The target was S-adenosylmethionine decarboxylase proenzyme from Thermoprotei.

Target sequence: MMGVVSLPRVIGKQVYGSLYECDTTVLGEQKVLEQIVRKAAEEGNMTLLDVKAWKIGDGVSIVAIVLESHITIHTWPEYNFATVDVYSCGSHTDPRKAFLYIVKELKARRYTMNEADRSSEF

Starting antibody Fv, numbered sequentially along each chain: VH: EVQLVQSGAEVKKPGASVKVSCKASGYDFTSKDIHWVRQAPGQGLEWIGGIFILIGATIYRRKFQGRVTMTADTSTSTVYMELSSLRSEDTAVYYCARDDIFIIDYWGQGTLVTVSS VL: DVQVTQSPSSLSASVGDRVTITCRSSQSLKENQGVDFFSWYLHKPGKAPQLLIYEASKRASGVPDRFSGSGSGTDFTLTISSLQPEDFATYYCMQLYAYIPTFGQGTKVEIK

In silico complex, binder last:
């Protein structure tokens, strides 16, 4: 008699937070922030598909599409502040490492880090 | 396969400068940062400073501010630490160490710098 | 500036002994950094330091099960459950706070 097969599962790992007291010179630099997002995807073992970035006033908004979902960064240089979201459906990925890479490269002296398990069984 | 290979031992006189190199291999050089740490004879480990390779920023321990310069050459995957105005108490083994997102995981073999008259 | 106080400064032990080394930091990591970036290193003369434990309790790749780390916030402990001949060395804790590492002064573990 064969054992019971487990139910199908969709993995959802989300890491997100707010970054305070960041390095102002980096927060307004779209090209540098795009490099940071690309490296964050690599550090999180994610497959980068596309990056869209837009400069809005002095701040930058970046959305990276990864095969496993997304990475976003939004900056407010006037407040030395940024928000970061890393979401992945890949069991092989490390969204926490990707998030912390961005924290380190923006030189945030204080940050929040929230983790959510959005996995579902069917 | 991650390696940090440092330049050889140096003997210097007080007042001189020394420049120690650290060649990285086996990883994306610009994606990880480098710290310099020393150990004087009979002493513990002492952090000197670090360099953020991607953005080119440096941070030095206050004690060394004004005497130390850290640079990176991305074309050779090499970090340099230069310490000037050497004193006898600067005699130490100097290490480079890789910072992988708040984890200092790989260290160079160390470079002995001897400062004697 | 962060201060990290390590104790004891030295100890004598026999093969098979349980060894405990402690560190205390002047700054709590979790409240400002979200993670305890606290590490333990083994250092033998003539060799580079070797990472044993990172993030307070995670064992580095290739590090034997007898090494364990515990603690959070300001108080951290390295435990060697059964000391082996190759474990006689100097041990350092390190706190990485706001991307600045601070080492404890070290603990020399000597054969009795």
């Amino acid at each position: 008699m064969m054992g019971v097969v487990s139910l199908p599962r969709v993995i959802g790992k989300q890491v997100y937070g707010s970054l305070y007291e960041c390095d102002t010179t980096v927060l307004g630099e779209q090209k540098v922030l795009e490099q940071i997002v690309r490296k964050a995807a690599e550090e999180g073992n994610m497959t980068l598909l596309d990056v869209k970035a837009w400069k809005i006033g002095d701040g930058v908004s970046i959305v990276a599409i990864v095969l496993e979902s997304h990475i976003t960064i939004h900056t407010w240089p006037e407040y030395n502040f940024a928000t970061v979201d890393v979401y992945s459906c890949g069991s092989h990925t490390d969204p926490r490492k990707a998030f912390l890479y961005i924290v380190k490269e923006l030189k945030a002296r204080r940050y929040t880090m929230n983790e959510a398990d959005r996995s579902s069984e069917f | 396969e991650v390696q940090l290979v440092q330049s050889g031992a140096e003997v210097k006189k007080p007042g001189a400068s020394v420049k120690v190199s650290c060649k990285a291999s086996g990883y994306d050089f610009t994606s990880k940062d480098i710290h310099w740490v020393r150990q004087a004879p009979g002493q513990g480990l002492e952090w000197i400073g670090g360099i953020f390779i991607l953005i080119g920023a440096t941070i030095y321990r206050r004690k060394f501010q004004g005497r130390v310069t850290m640079t990176a050459d991305t074309s050779t995957s090499t970090v340099y630490m230069e310490l000037s105005s050497l004193r006898s108490e600067d005699t130490a083994v100097y290490y480079c160490a890789r910072d992988d997102i708040f984890i200092i995981d790989y260290w160079g073999q160390g470079t002995l710098v001897t400062v004697s008259s | 500036d962060v201060q990290v106080t390590q104790s004891p400064s030295s100890l004598s032990a026999s093969v098979g002994d349980r060894v405990t080394i402690t560190c205390r930091s002047s700054q709590s990591l979790k409240e400002n950094q979200g993670v305890d970036f606290f590490s333990w290193y083994l250092h033998k003369p003539g060799k580079a330091p070797q990472l044993l434990i990172y993030e307070a309790s995670k064992r580095a790749s290739g590090v034997p099960d007898r090494f364990s780390g515990s603690g959070s916030g300001t108080d951290f402990t390295l435990t060697i459950s059964s000391l082996q001949p190759e474990d006689f060395a100097t041990y350092y804790c390190m706190q990485l706070y706001a991307y600045i590492p601070t080492f404890g002064q070290g603990t020399k573990v000597e054969i009795k």

All structures and outcomes below were predicted computationally, and none was measured.

## Variant 1

Heavy-chain F52->Y + F102->L was predicted to bind far worse than the starting design, the first incumbent. F52 had rested against target K104 and K107, and F102 against target L100, V103 and K104. The variant could not be placed reliably, so disrupted aromatic packing was only a possible cause.

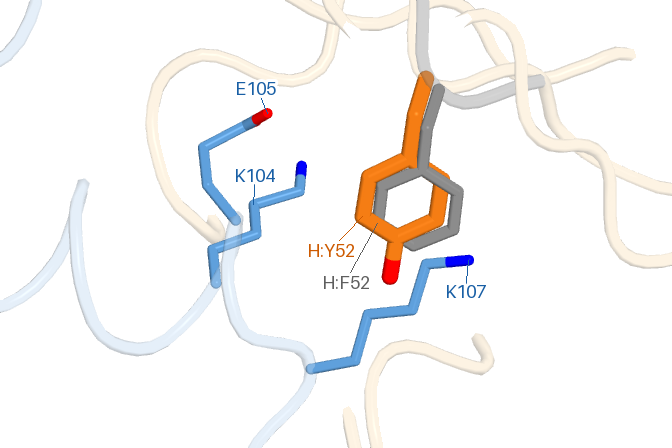
Heavy-chain F52->Y with target K104, E105 and K107 (old side chain gray, new orange, target blue). Throughout, dashed lines are the polar contacts of just the one model drawn; a bond that most other predictions lack is treated as absent in the text.

## Variant 2

Heavy-chain L54->V + light-chain E55->D sharply reduced predicted binding. L54 had only grazed the target, whereas E55 had formed a salt bridge with target R96. The shorter aspartate may have fallen out of reach, but no dependable structure emerged to show this.

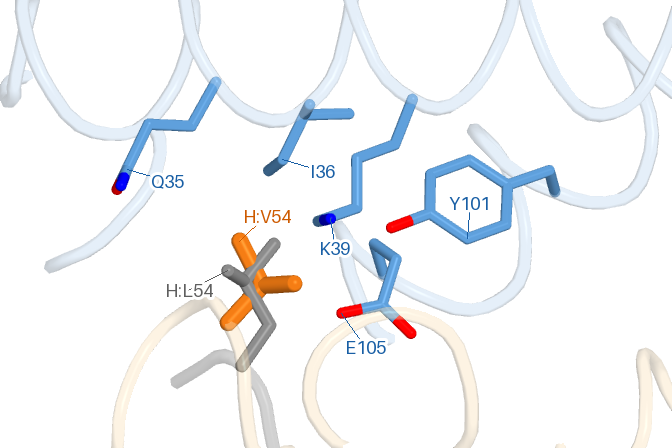
Heavy-chain L54->V with target Q35, K39 and E105.

## Variant 3

Heavy-chain D33->A + light-chain E55->L was predicted to be very harmful. Both substitutions removed acids that had formed salt bridges, D33 with target K104 and E55 with target R96. Lost charge pairing was a plausible cause, although the new geometry was uncertain.

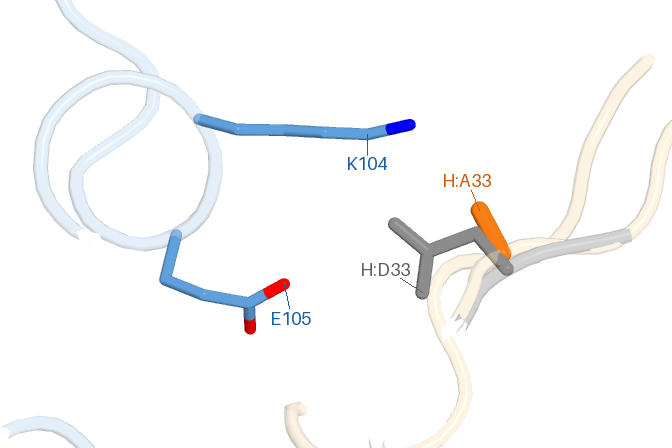
Heavy-chain D33->A, overlaid on the incumbent's pose, with target K104 and E105.

## Variant 4

Light-chain N32->L + A98->D improved predicted binding and became the incumbent. A98 had made no lasting contact, while D98 formed a salt bridge with target R109. Position 32 stayed marginal, and heavy-chain L54 settled against target Q35. The new charge pair was the likeliest explanation, though it was not tested alone.

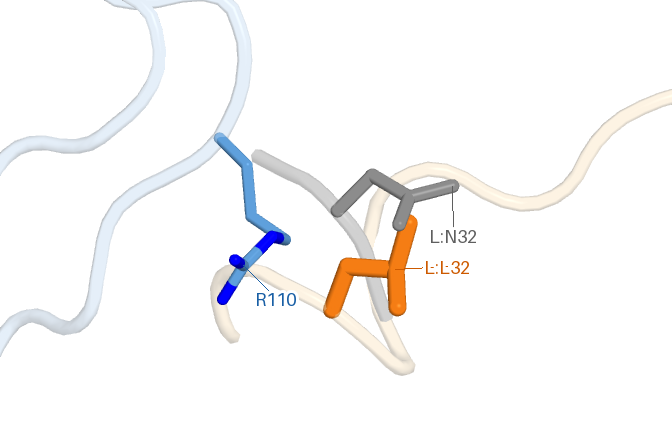
Light-chain N32->L with target R110.

## Variant 5

Light-chain Q33->Y + L96->D + P101->A was less likely to bind, by the model. Y33 kept glutamine's contact with target Y111 and added packing and a backbone hydrogen bond at target R109. However, heavy-chain S31 lost its hydrogen bond to target E43, and heavy-chain F102 left target L100. Positions 96 and 101 made no stable target contact before or after, but may have altered the loop's shape.

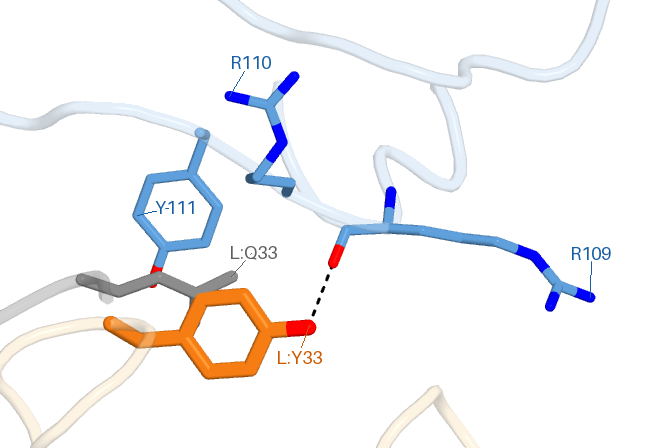
Light-chain Q33->Y with target R109, R110 and Y111.

## Variant 6

Predicted binding fell steeply with heavy-chain D28->Q + S31->E + D100->Q. The aspartates had paired with target K39 and K97, and S31 had hydrogen-bonded to target E43. No trustworthy complex resulted, but removing those charges and placing an acid beside E43 probably spoiled the electrostatic match.

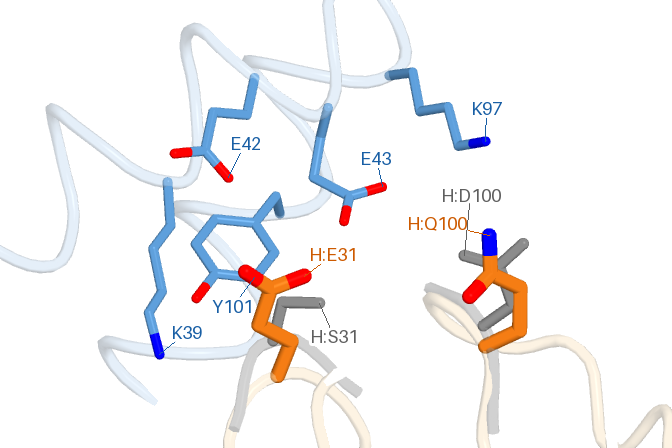
Heavy-chain S31->E + D100->Q with target K39, E43 and K97.

## Variant 7

Light-chain Q33->L + E55->D was predicted to bind worse. Leucine preserved the packing against target Y111, but D55 lost the salt bridge to target R96. This suggested that the bridge needed glutamate's length as well as its charge.

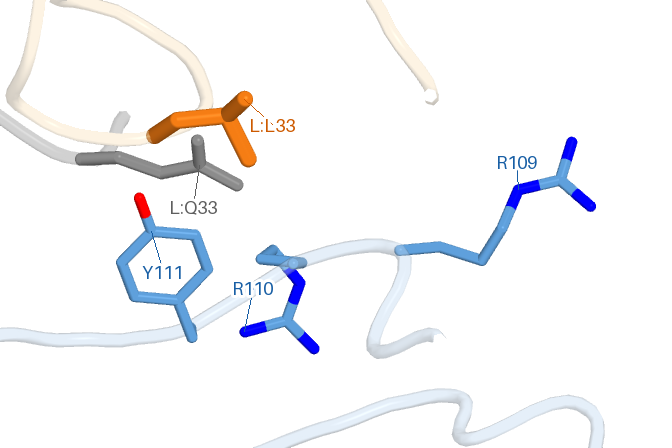
Light-chain Q33->L with target R109, R110 and Y111.

## Variant 8

Heavy-chain I101->V + light-chain Q33->D + V35->F left predicted binding essentially unchanged and was not retained. V101 lost contact with target E43 but still lay against K97, L100 and Y101. D33 released target Y111 while F35 engaged it, possibly in compensation.

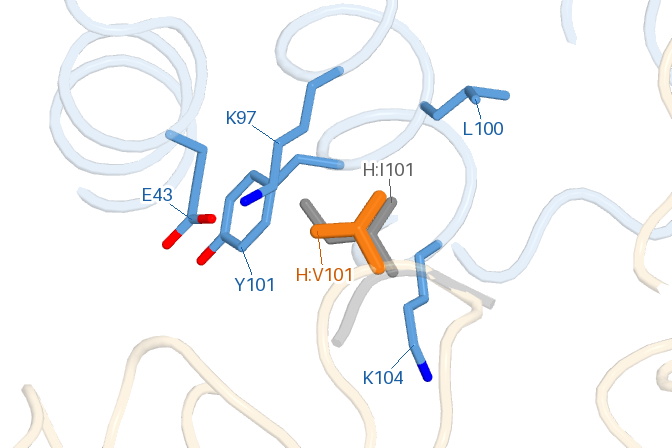
Heavy-chain I101->V with target E43, K97, L100 and Y101.

## Variant 9

Heavy-chain K32->H + light-chain G34->P was predicted to be helpful and was carried forward. H32 replaced a salt bridge to target E43 with a hydrogen bond and removed a positive charge near target K97. Unlike glycine, P34 packed against target Y111 and M113, and light-chain L32 gained a backbone-to-backbone hydrogen bond with Y111. Heavy-chain S31 switched from target E43 to K39 and K104, while heavy-chain D99 lost its bridge to K104. Less repulsion, a stiffer loop or both may have helped.

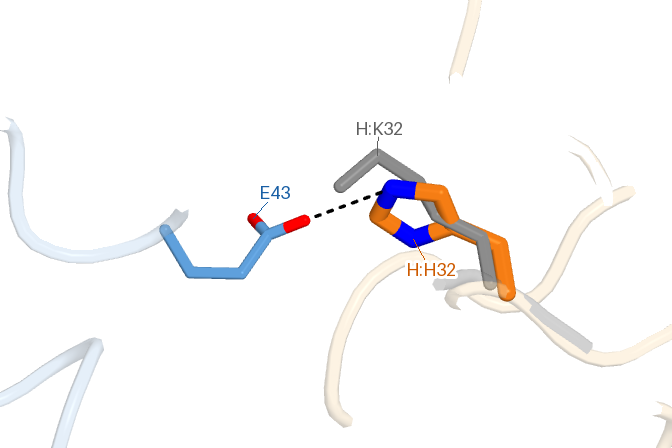
Heavy-chain K32->H with target E43.

## Variant 10

Heavy-chain S31->W + I55->R + light-chain Y99->Q reduced predicted binding. Y99 had hydrogen-bonded to the target backbone at V103 and A108 and packed against K104, K107 and A108, whereas glutamine offered only a hydrogen bond to K104. W31 traded hydrogen bonds for packing. R55 paired with target E105 but brought positive charge near K107, where isoleucine had packed. The new contacts apparently did not repay the losses.

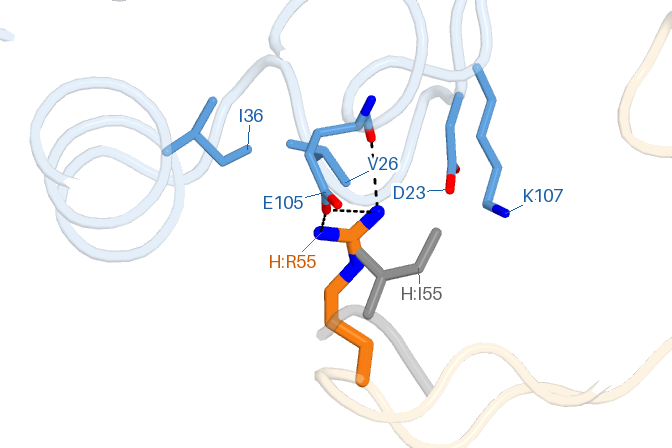
Heavy-chain I55->R with target E105 and K107.

## Variant 11

Heavy-chain F102->Y + light-chain D98->Y was predicted to be harmful. Y102 kept contact with target K104 but lost L100 and V103, perhaps because its hydroxyl suited that nonpolar patch poorly. Y98 lay along target K107, A108 and R109 but could not replace the salt bridge to R109.

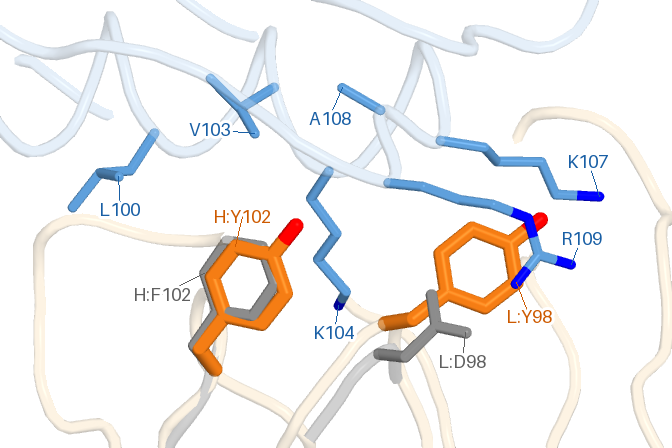
Heavy-chain F102->Y + light-chain D98->Y with target L100, V103, K104 and R109.

## Variant 12

With heavy-chain L54->N + light-chain Q33->I, the model judged binding less likely. N54 exchanged packing against target Q35, K39 and E105 for hydrogen bonds to Q35 and E105, which may have gained little in competition with water. I33 still touched target Y111 but lost the hydrogen bond to it. Heavy-chain H32 also lost its bond to target E43.

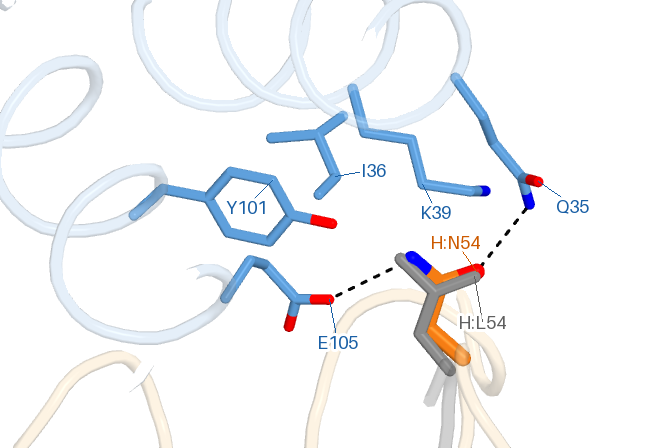
Heavy-chain L54->N with target Q35, K39 and E105.

## Variant 13

Heavy-chain S31->T + I55->L + light-chain Q33->F was predicted to bind worse. T31 hydrogen-bonded to target E43 instead of K39 and K104, and L55 only brushed target K107. F33 packed against target R109 and Y111 without glutamine's hydrogen bond. Heavy-chain H32 and F102 lost their respective interactions with target E43 and L100, suggesting a wider disturbance.

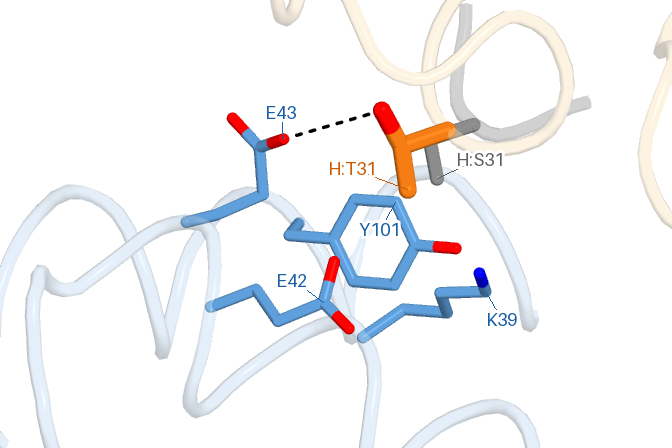
Heavy-chain S31->T with target K39 and E43.

## Variant 14

Predicted binding was reduced by light-chain K58->R + D98->S. Arginine left a positive charge near target R96, as lysine had. Serine replaced the packing and salt bridge at target R109 with a hydrogen bond, again pointing to a preference for an acid there.

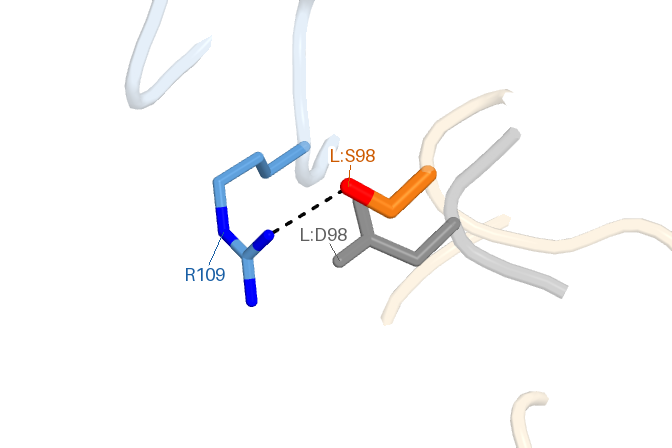
Light-chain D98->S with target R109.

## Variant 15

Light-chain L32->Y + V35->I was predicted to be harmless but no better, so the incumbent stood. Y32 kept the backbone bond to target Y111 and added packing against R110, while I35 gained packing against target L100 and M113. These added contacts did not explain the flat outcome.

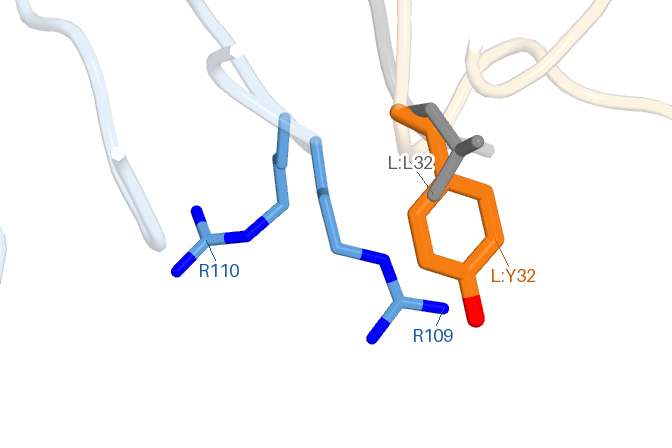
Light-chain L32->Y with target R109 and R110.

## Variant 16

Heavy-chain I55->T + I101->V + light-chain L32->N was predicted to bind better and became the incumbent. T55 largely withdrew from target K107, and V101 again left target E43 while keeping its other contacts. The restored N32 held the backbone bond to target Y111 and packed against R110. Heavy-chain D99 regained its salt bridge with target K104, as heavy-chain S31 lost its bond there. Smaller side chains may have eased the fit, but no substitution could be credited alone.

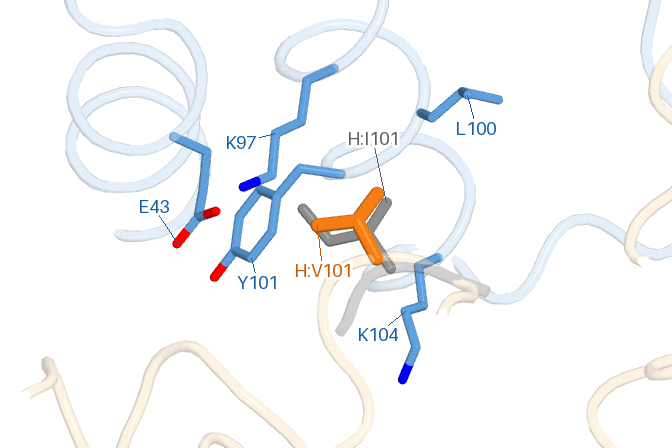
Heavy-chain I101->V with target K97, L100, Y101 and K104.

## Variant 17

Heavy-chain L54->Q + light-chain Y99->L reduced predicted binding. Q54 merely skimmed target Q35, against which leucine had packed. L99 kept only the contact with target K107, losing the other packing and the hydrogen bonds to the V103 and A108 backbone. Tyrosine's ring and hydroxyl probably both mattered.

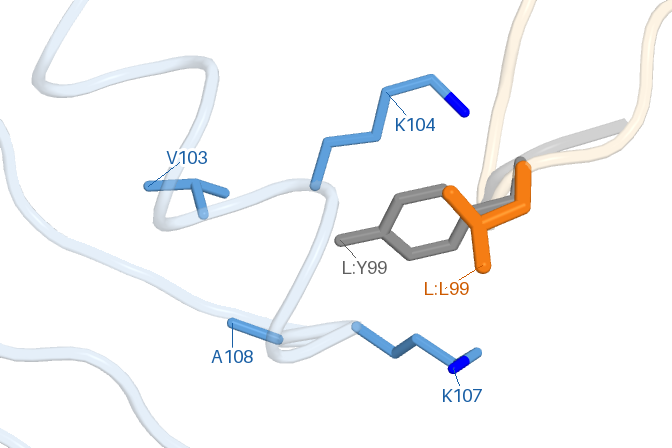
Light-chain Y99->L with target V103, K104, K107 and A108.

## Final design

Variant 16 ranked highest and was predicted to bind far better than the start, with a confidently modelled interface. Its net substitutions were heavy-chain K32->H + I55->T + I101->V and light-chain G34->P + A98->D.

Final sequence: VH: EVQLVQSGAEVKKPGASVKVSCKASGYDFTSHDIHWVRQAPGQGLEWIGGIFILTGATIYRRKFQGRVTMTADTSTSTVYMELSSLRSEDTAVYYCARDDVFIIDYWGQGTLVTVSS VL: DVQVTQSPSSLSASVGDRVTITCRSSQSLKENQPVDFFSWYLHKPGKAPQLLIYEASKRASGVPDRFSGSGSGTDFTLTISSLQPEDFATYYCMQLYDYIPTFGQGTKVEIK

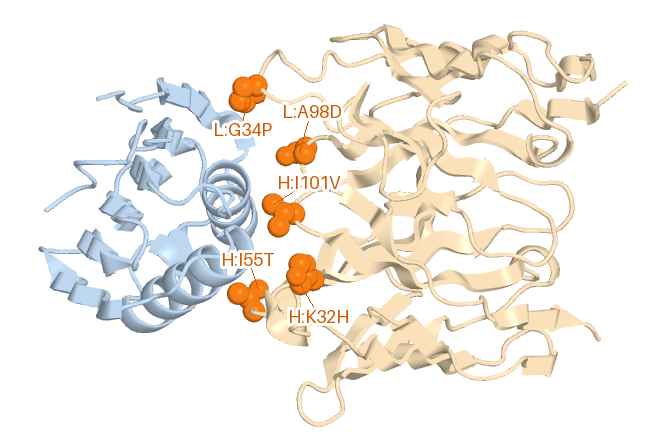
The final complex, with the target pale blue, the binder pale orange and side chains differing from the start as orange spheres.

## What the predictions favored

Because substitutions were always combined, preferences at single positions remained inferences. The predictions favored acids facing the target's basic residues: heavy-chain D28 at K39, D100 at K97, and D33 and D99 at K104, with light-chain E55 at R96 and D98 at R109. Near target E43 and K97, histidine appeared preferable to lysine at heavy-chain 32.

Along the target surface from K97 to K107, they favored heavy-chain F52 and F102, valine or isoleucine at heavy-chain 101, and light-chain Y99 with its hydrogen bonds to the target backbone. The target strand around Y111 was matched by backbone pairing from light-chain N32 and packing from Q33 and P34.

The changes to avoid, by the model, were removing the paired acids, shortening light-chain E55, and replacing those aromatic residues or heavy-chain L54, even with similar side chains.